Side-chain swaps in a minibinder against a bacterial 4a-hydroxytetrahydrobiopterin dehydratase

The target was a bacterial 4a-hydroxytetrahydrobiopterin dehydratase. Its site comprised an exposed strand edge, a neighbouring helix, nearby loops and the C-terminal segment. All structures and binding effects were predicted from modelled interfaces, and none was measured.

Target sequence: MKDALPWAEDGAGLHKTFVFDDFKAAIGFTVEVARLAEDADHHPDIDLRWNKVTLTLVTHSAGNKITEKDRSLADRIDKIPAETVALRTQGVFTLDWTA

Starting 89-residue binder: GRRFRLEDPAKQRAIEEALAAARRVARDEDADASEAFDRLAEAFRQLLASPPFEDWPIRLRPDRGGRRVTSSELRALIYLVRTLMALAA

Predicted complex (target, then binder):
């Protein structure tokens, strides 16, 4: 049986580390996570360490407990298509450097 | 989505200055981008530690182990900073 890696759950929340080939890909992913967080009005703790992005989901307003907001956002993050990450990564190269 | 307002004009100006400086360095693919990267990352960490961002804890940990930063990597950080500031505006 082959499973995707689950989010680790403990008293501090849901945790997952995503590892990328390079900083640019990690940035592309982080940008997409930020967009999802804004859409959901629920924001993960984002720890960006070069090619690694560690996310922590917990609801502080619920007394630092895991809620449906956390689980829903975790599911959406797991489902980010590889092509969407690539598109966000390509945004690095399309910045208007003449402005 | 909800927007955060920047409430510290000095930090707003500092990040804008760091962005402008970083953009100048990033245009030169042969430049050592390490110093500009570190300055931008630090300015952004200071901004993120201020209201309204304290409720959206994004931590940048430039754990590059002393390696030289490329222009491409600096551009990636510029993109992140500008994108997050746009989402917060």
């Amino acid at each position: 049986m082959k499973d995707a890696l689950p989010w680790a759950e403990d008293g501090a929340g849901l945790h997952k580390t995503f590892v990328f080939d390079d900083f640019k890909a990690a940035i592309g992913f982080t940008v997409e996570v930020a967009r999802l967080a804004e859409d959901a009005d629920h924001h993960p703790d984002i720890d960006l360490r070069w090619n690694k992005v560690t996310l922590t989901l917990v609801t502080h307003s619920a007394g630092n407990k895991i809620t449906e907001k956390d689980r829903s956002l975790a599911d959406r993050i797991d489902k980010i298509p590889a092509e969407t990450v690539a598109l966000r990564t390509q945004g690095v190269f399309t910045l208007d450097w003449t402005a | 989505g909800r927007r955060f307002r920047l409430e510290d004009p000095a930090k707003q100006r500092a990040i804008e200055e760091a962005l402008a400086a970083a953009r100048r360095v990033a245009r030169d693919e042969d430049a050592d981008a390490s110093e500009a990267f570190d300055r931008l990352a630090e300015a952004f960490r200071q901004l993120l530690a201020s209201p309204p961002f304290e409720d959206w804890p994004i931590r940048l940990r430039p754990d590059r182990g002393g390696r030289r930063v490329t222009s491409s990597e600096l551009r990636a950080l510029i993109y992140l900073v500008r994108t997050l500031m746009a989402l917060a505006a």

Each mutant was made from the best design so far and compared with it. Residues belong to the binder unless assigned to the target.

Ala41Ser/Gln46Glu/Glu73Asp left predicted binding about the same. Positions 41 and 46, in the second helix, stayed clear of the target. In the fourth helix, the shorter Asp73 kept target Trp50 but lost target Phe23, apparently at little cost.

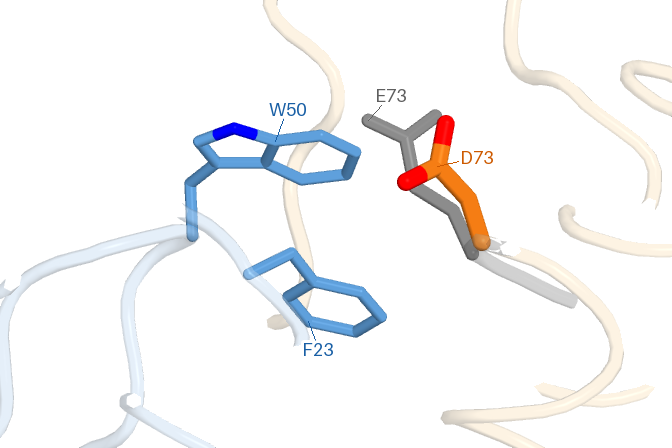
Glu73Asp beside target Phe23 and Trp50, with the old side chain gray, the new one orange and target residues blue. These views use one predicted model apiece and draw its polar contacts as dashes; the text follows the consensus of the predictions, so the two can differ.

Ala76Phe greatly weakened modelled binding, and the binder could not be placed reliably. Ala76, in the fourth helix, had nestled against target Phe23, Lys24 and Val92, where a phenyl ring probably lacked room.

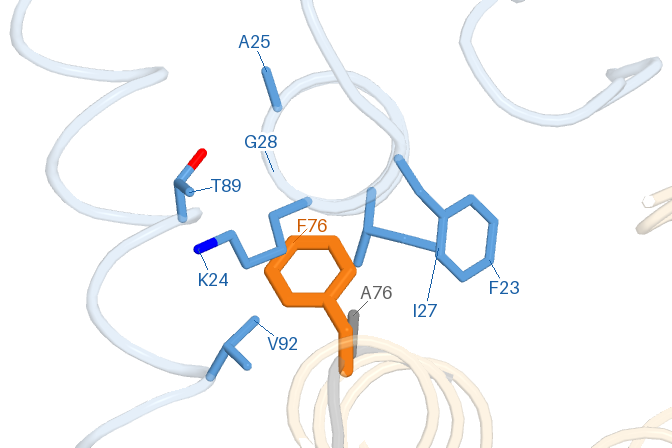
Ala76Phe laid onto the earlier pose, near target Phe23, Lys24 and Val92.

The predicted outcome of Arg23Phe/Tyr79Ser/Thr83Leu was a loss. In the first helix, Phe23 still touched target Trp97 but could not replace arginine's hydrogen bonds to the target's C-terminal backbone. In the fourth, Ser79 kept target Val92 but gave up Val31, Gly91 and Leu95, while Leu83 retained target Val31. Either loss could have contributed.

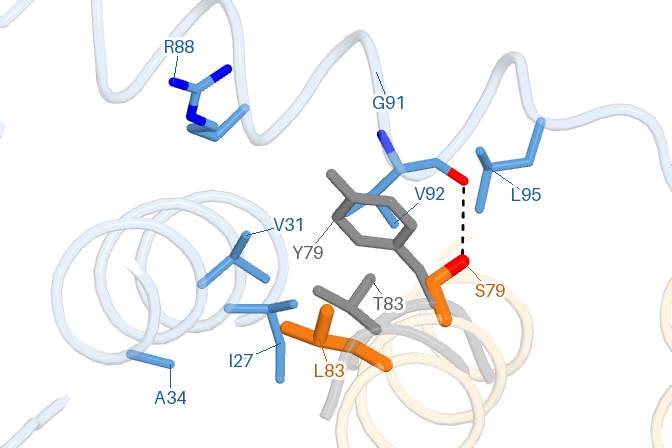
Tyr79Ser/Thr83Leu near target Val31, Gly91, Val92 and Leu95.

The binder bearing Arg2Tyr/Phe37Met/Glu73Phe was predicted to stick far less well and had no dependable placement. Arg2 had only grazed target Asp41, whereas Phe37, in the second helix, and Glu73 both lay against target Phe23 and Trp50. Reshaping that shared aromatic patch may have been responsible.

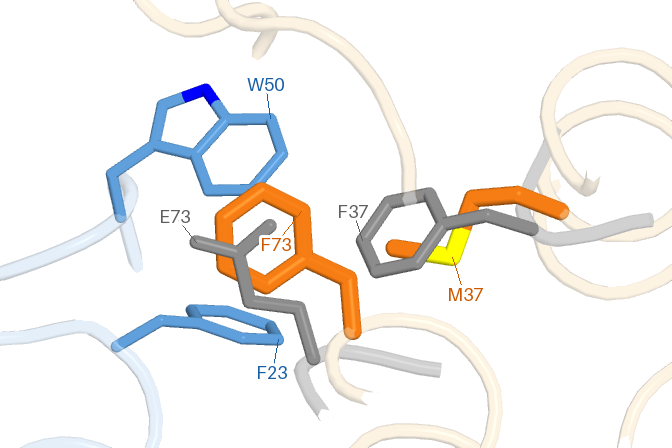
Phe37Met/Glu73Phe beside target Phe23 and Trp50.

According to the prediction, Arg23Glu/Pro57Arg/Tyr79Arg made the binder no better or worse at holding the target. The pose shifted, Glu23 lost the target's tail, and Arg79 traded tyrosine's largely hydrophobic contacts for target Phe93. Arg57, in the loop before the binder's strand, added hydrogen bonds to target His60 and the His43 backbone. Gains and losses may have cancelled.

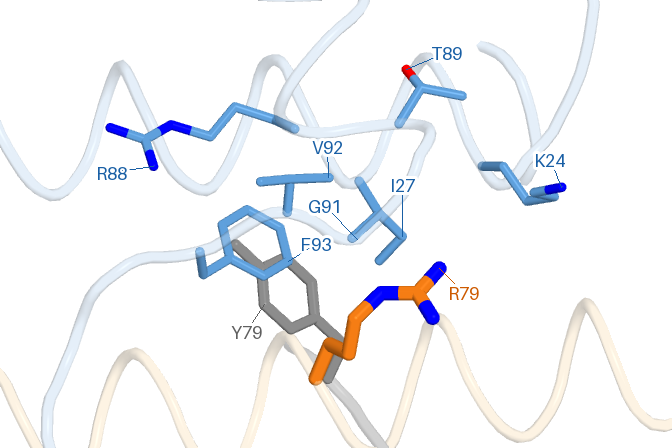
Tyr79Arg near target Gly91, Val92 and Phe93.

Arg67Met left modelled binding as it was. Both side chains at this loop position rested on target Trp50, suggesting that the contact did not need a charge.

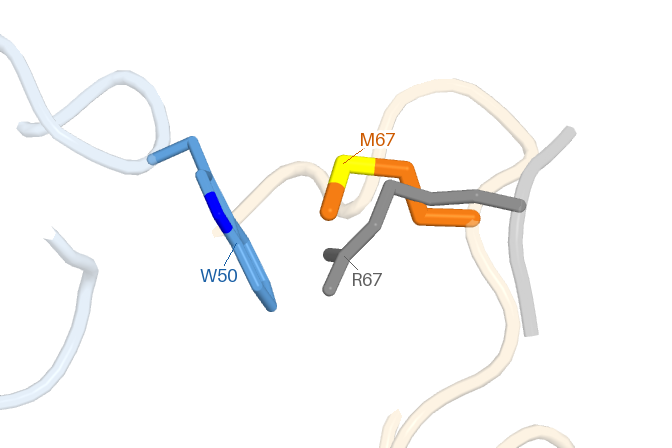
Arg67Met beside target Trp50.

The predicted outcome of Leu60Phe was an improvement, and the swap was carried forward. Leu60, on the binder's strand, had touched target Leu48. The larger ring also reached target Phe23, probably filling the hydrophobic space between them better. Nearby, Trp56 gained contacts, although Arg59 lost its salt bridge to target Asp45.

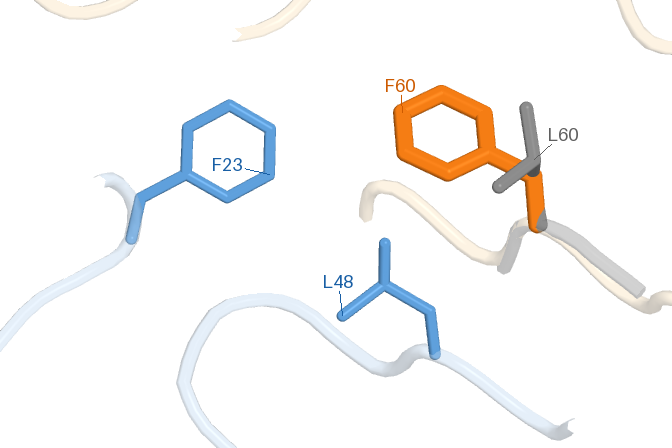
Leu60Phe with target Phe23 and Leu48.

The Trp56Phe mutant was expected to stick less well than the best design so far. Trp56, in the third helix, had covered target Ala34, Ala37, His43 and Ile46 and hydrogen-bonded to the target's Pro44 backbone. Phenylalanine, smaller and lacking the indole NH, kept only His43, which plausibly explained the loss.

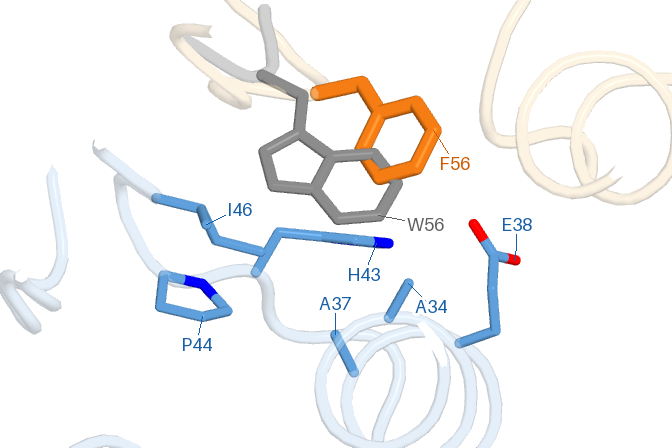
Trp56Phe near target Ala34, Ala37, His43, Pro44 and Ile46.

According to the prediction, Trp56Phe/Pro57Arg/Pro62Asn made the binder better at holding the target, and all three swaps were carried forward. Phe56 now leaned on target Glu38. Arg57 kept proline's backbone hydrogen bond to target Ile46, lay along target His43 and Pro44, and added a salt bridge to target Asp45 and a hydrogen bond to target His60. Asn62, in the loop after the strand, only brushed target Trp50, but its neighbour Asp63 gained a salt bridge to target Arg49 and a hydrogen bond to Trp50. Since Trp56Phe alone had been unfavorable, the gain probably depended on one or both proline swaps.

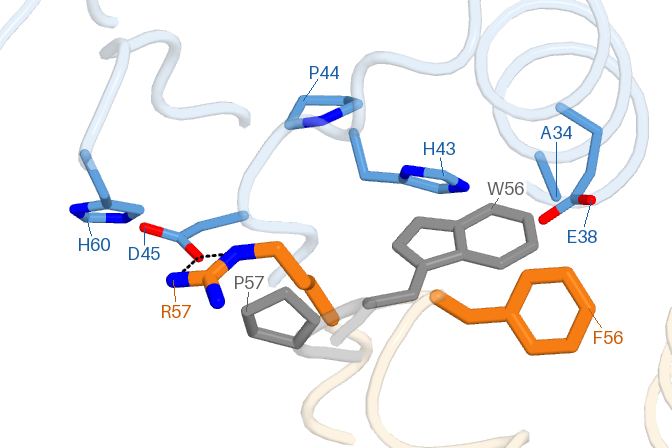
Trp56Phe/Pro57Arg, with the old binder laid onto the new pose, near target Glu38, His43, Asp45 and His60.

Phe60Val weakened predicted binding. The short valine lost target Phe23 and scarcely reached target Leu48, and Asp63 lost its salt bridge to target Arg49. Together with the leucine result, this suggested that the position needed hydrophobic bulk and reach.

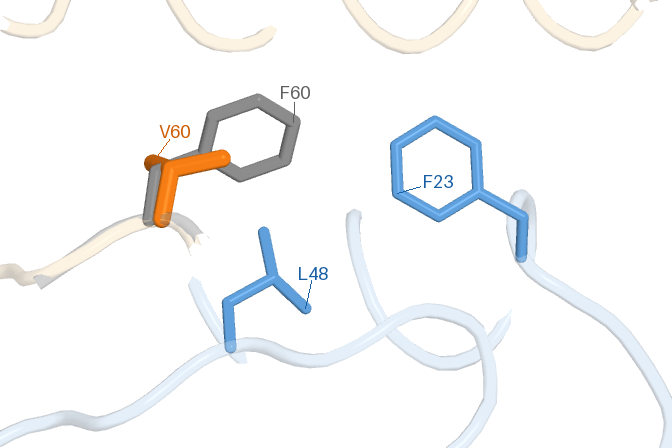
Phe60Val with target Phe23 and Leu48.

The modelled outcome of Arg23Met/Ser72Arg/Leu77Pro was a large loss, with no trustworthy complex. Arg23 had hydrogen-bonded to the target's Ala99 backbone, while Ser72 and Leu77 made only glancing contacts. Proline at 77 may have disrupted the fourth helix, although no mutant tested it alone.

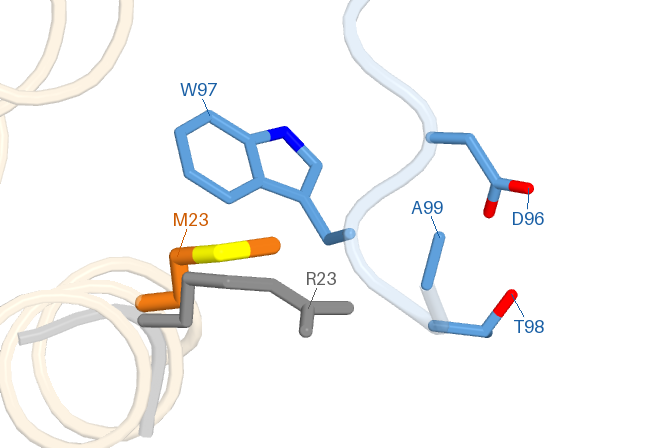
Arg23Met laid onto the earlier pose, near target Asp96 to Ala99.

The binder bearing Arg27Glu was predicted to stick about as well as the best design so far. Arg27, in the first helix, had already lost its initial hydrogen bond to the target's Trp97 backbone. Glu27 made no lasting contact either, which probably explained why the charge reversal was tolerated.

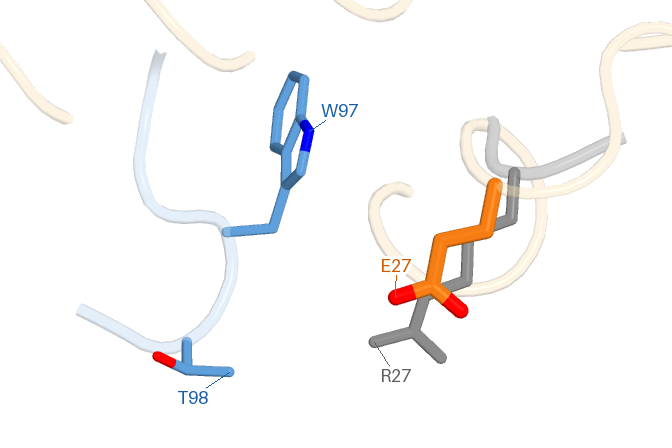
Arg27Glu near target Trp97 and Thr98.

According to the prediction, Arg64His made the binder worse at holding the target. Both residues lay against target Trp50, but contacts changed elsewhere in the loop. Asn62 engaged target Phe23 and Trp50, while Asp63 lost its bonds to target Arg49 and Trp50. The cost therefore seemed indirect.

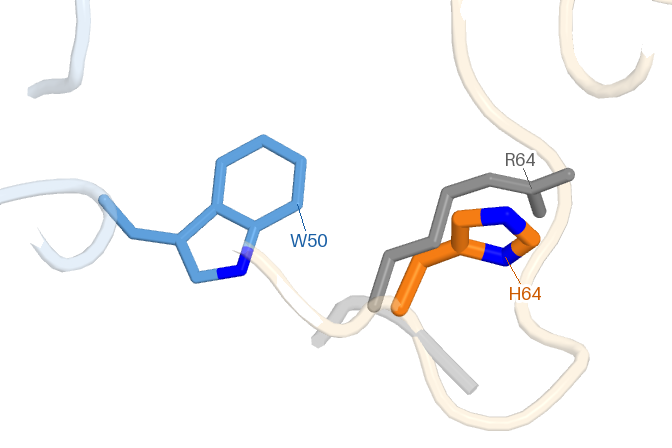
Arg64His beside target Trp50.

Arg64Ala/Leu80Gln/Leu87Glu sharply weakened computed binding and left the binder's position uncertain. Arg64 had covered target Trp50. In the fourth helix, Leu80 had met target Ile27, and Leu87 target Ala34 and Arg35. Truncating the arginine and making both leucines polar probably removed useful packing, though the effects could not be separated.

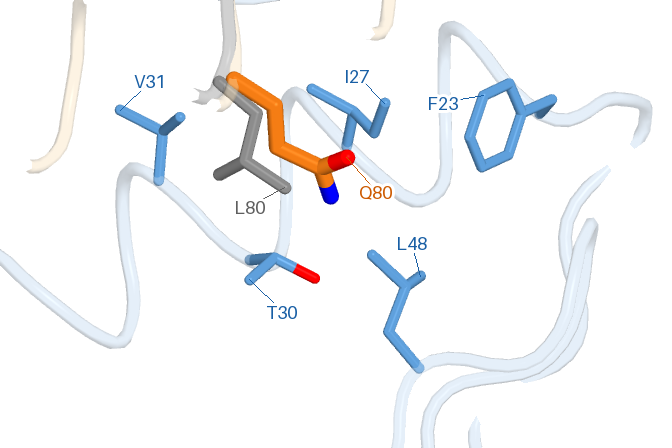
Leu80Gln laid onto the earlier pose, near target Ile27, Thr30 and Val31.

The predicted outcome of Arg61Gln was essentially no change. This strand residue kept its backbone hydrogen bond to target Leu48, and its salt bridge to target Asp47 became a hydrogen bond. A neutral polar side chain apparently sufficed beside the oppositely charged target Asp47 and Arg49.

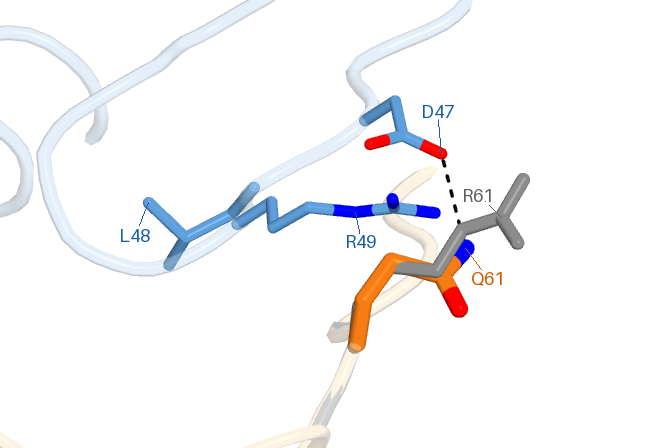
Arg61Gln with target Asp47, Leu48 and Arg49.

The Arg3Lys/Phe56Leu/Leu77Ile mutant was expected to stick about equally well. Position 3, near the N-terminus, remained away from the target. Leu56 only skimmed target Glu38, but Phe4 gained contact there and Ile77 settled against target Phe23, so these conservative swaps may have balanced out.

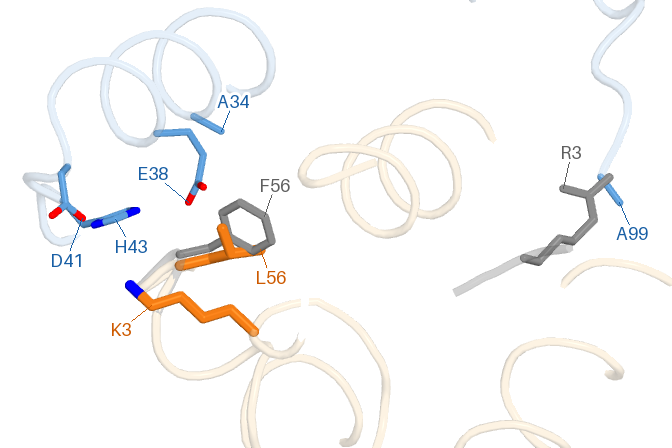
Arg3Lys/Phe56Leu near target Glu38, Asp41 and His43.

According to the prediction, Arg27Trp/Glu73Ile/Leu87Arg made the binder worse at holding the target. Trp27 reached target Phe93 and Trp97, and Ile73 added target Trp50. However, Arg87 lost target Ala34 and placed a like charge beside target Arg35. Asp63 also lost its bonds to target Arg49 and Trp50, and Ala76 lost target Val92. These losses apparently outweighed the added packing.

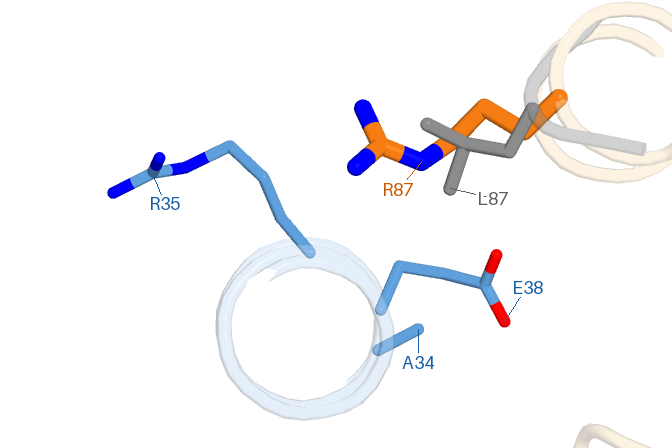
Leu87Arg near target Ala34, Arg35 and Glu38.

Asp55Asn/Ala76Lys/Leu87Lys greatly weakened predicted binding, and no convincing complex emerged. Asp55, in the third helix, had been only marginally in touch with target His43. Lys76 probably crowded the snug site beside target Lys24, and Lys87 may have been repelled by target Arg35, but neither was tested alone.

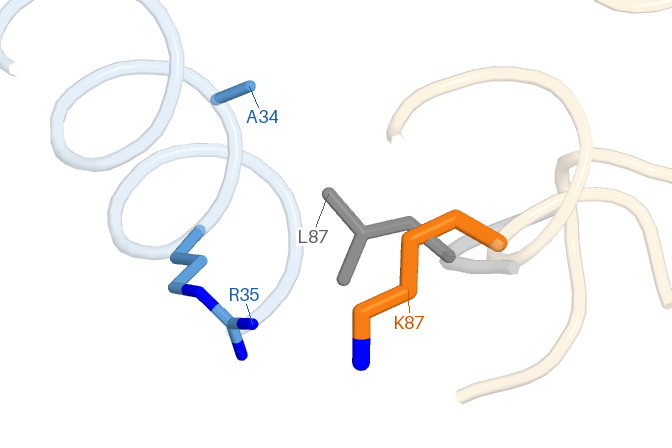
Leu87Lys laid onto the earlier pose, near target Ala34 and Arg35.

The best design overall carried Trp56Phe/Pro57Arg/Leu60Phe/Pro62Asn. It was predicted to bind far better than the starting binder, with a confidently modelled interface.

Final sequence: GRRFRLEDPAKQRAIEEALAAARRVARDEDADASEAFDRLAEAFRQLLASPPFEDFRIRFRNDRGGRRVTSSELRALIYLVRTLMALAA

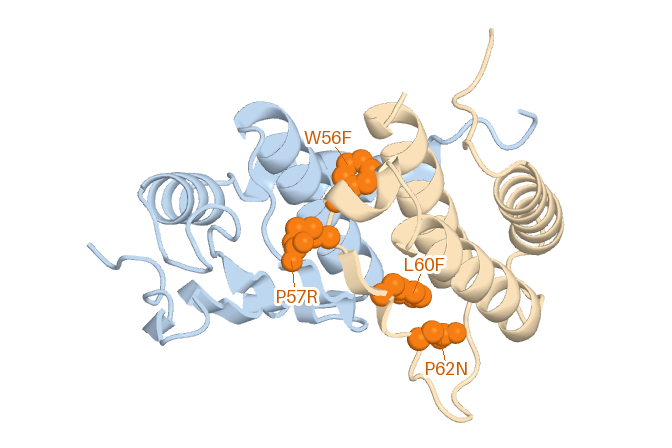
The final complex, with the target pale blue, the binder pale orange and side chains that differ from the start as orange spheres.

The predictions favored a binder whose residues 57 to 61 paired through their backbone with target Ile46 and Leu48, with a large hydrophobic ring at 60 spanning target Phe23 and Leu48. The best model flanked this strand with Arg57 against target Asp45 and His60, and with Asp63 against target Arg49 and Trp50, helped by Arg64 on that tryptophan. Every modelled complex that lost the Asp63 salt bridge fared worse. Position 61 accepted arginine or glutamine, and tryptophan outperformed phenylalanine at 56 when Pro57 and Pro62 were present.

Along the fourth helix, the predictions favored a small residue at 76. More tentatively, since they changed only in combinations, they favored keeping Tyr79, Leu80 and Leu87 against the target's helices and Phe37 on target Phe23 and Trp50. They argued against bulk at 76, a short side chain at 60 and histidine at 64, and less directly against charge at 87 or proline within the fourth helix.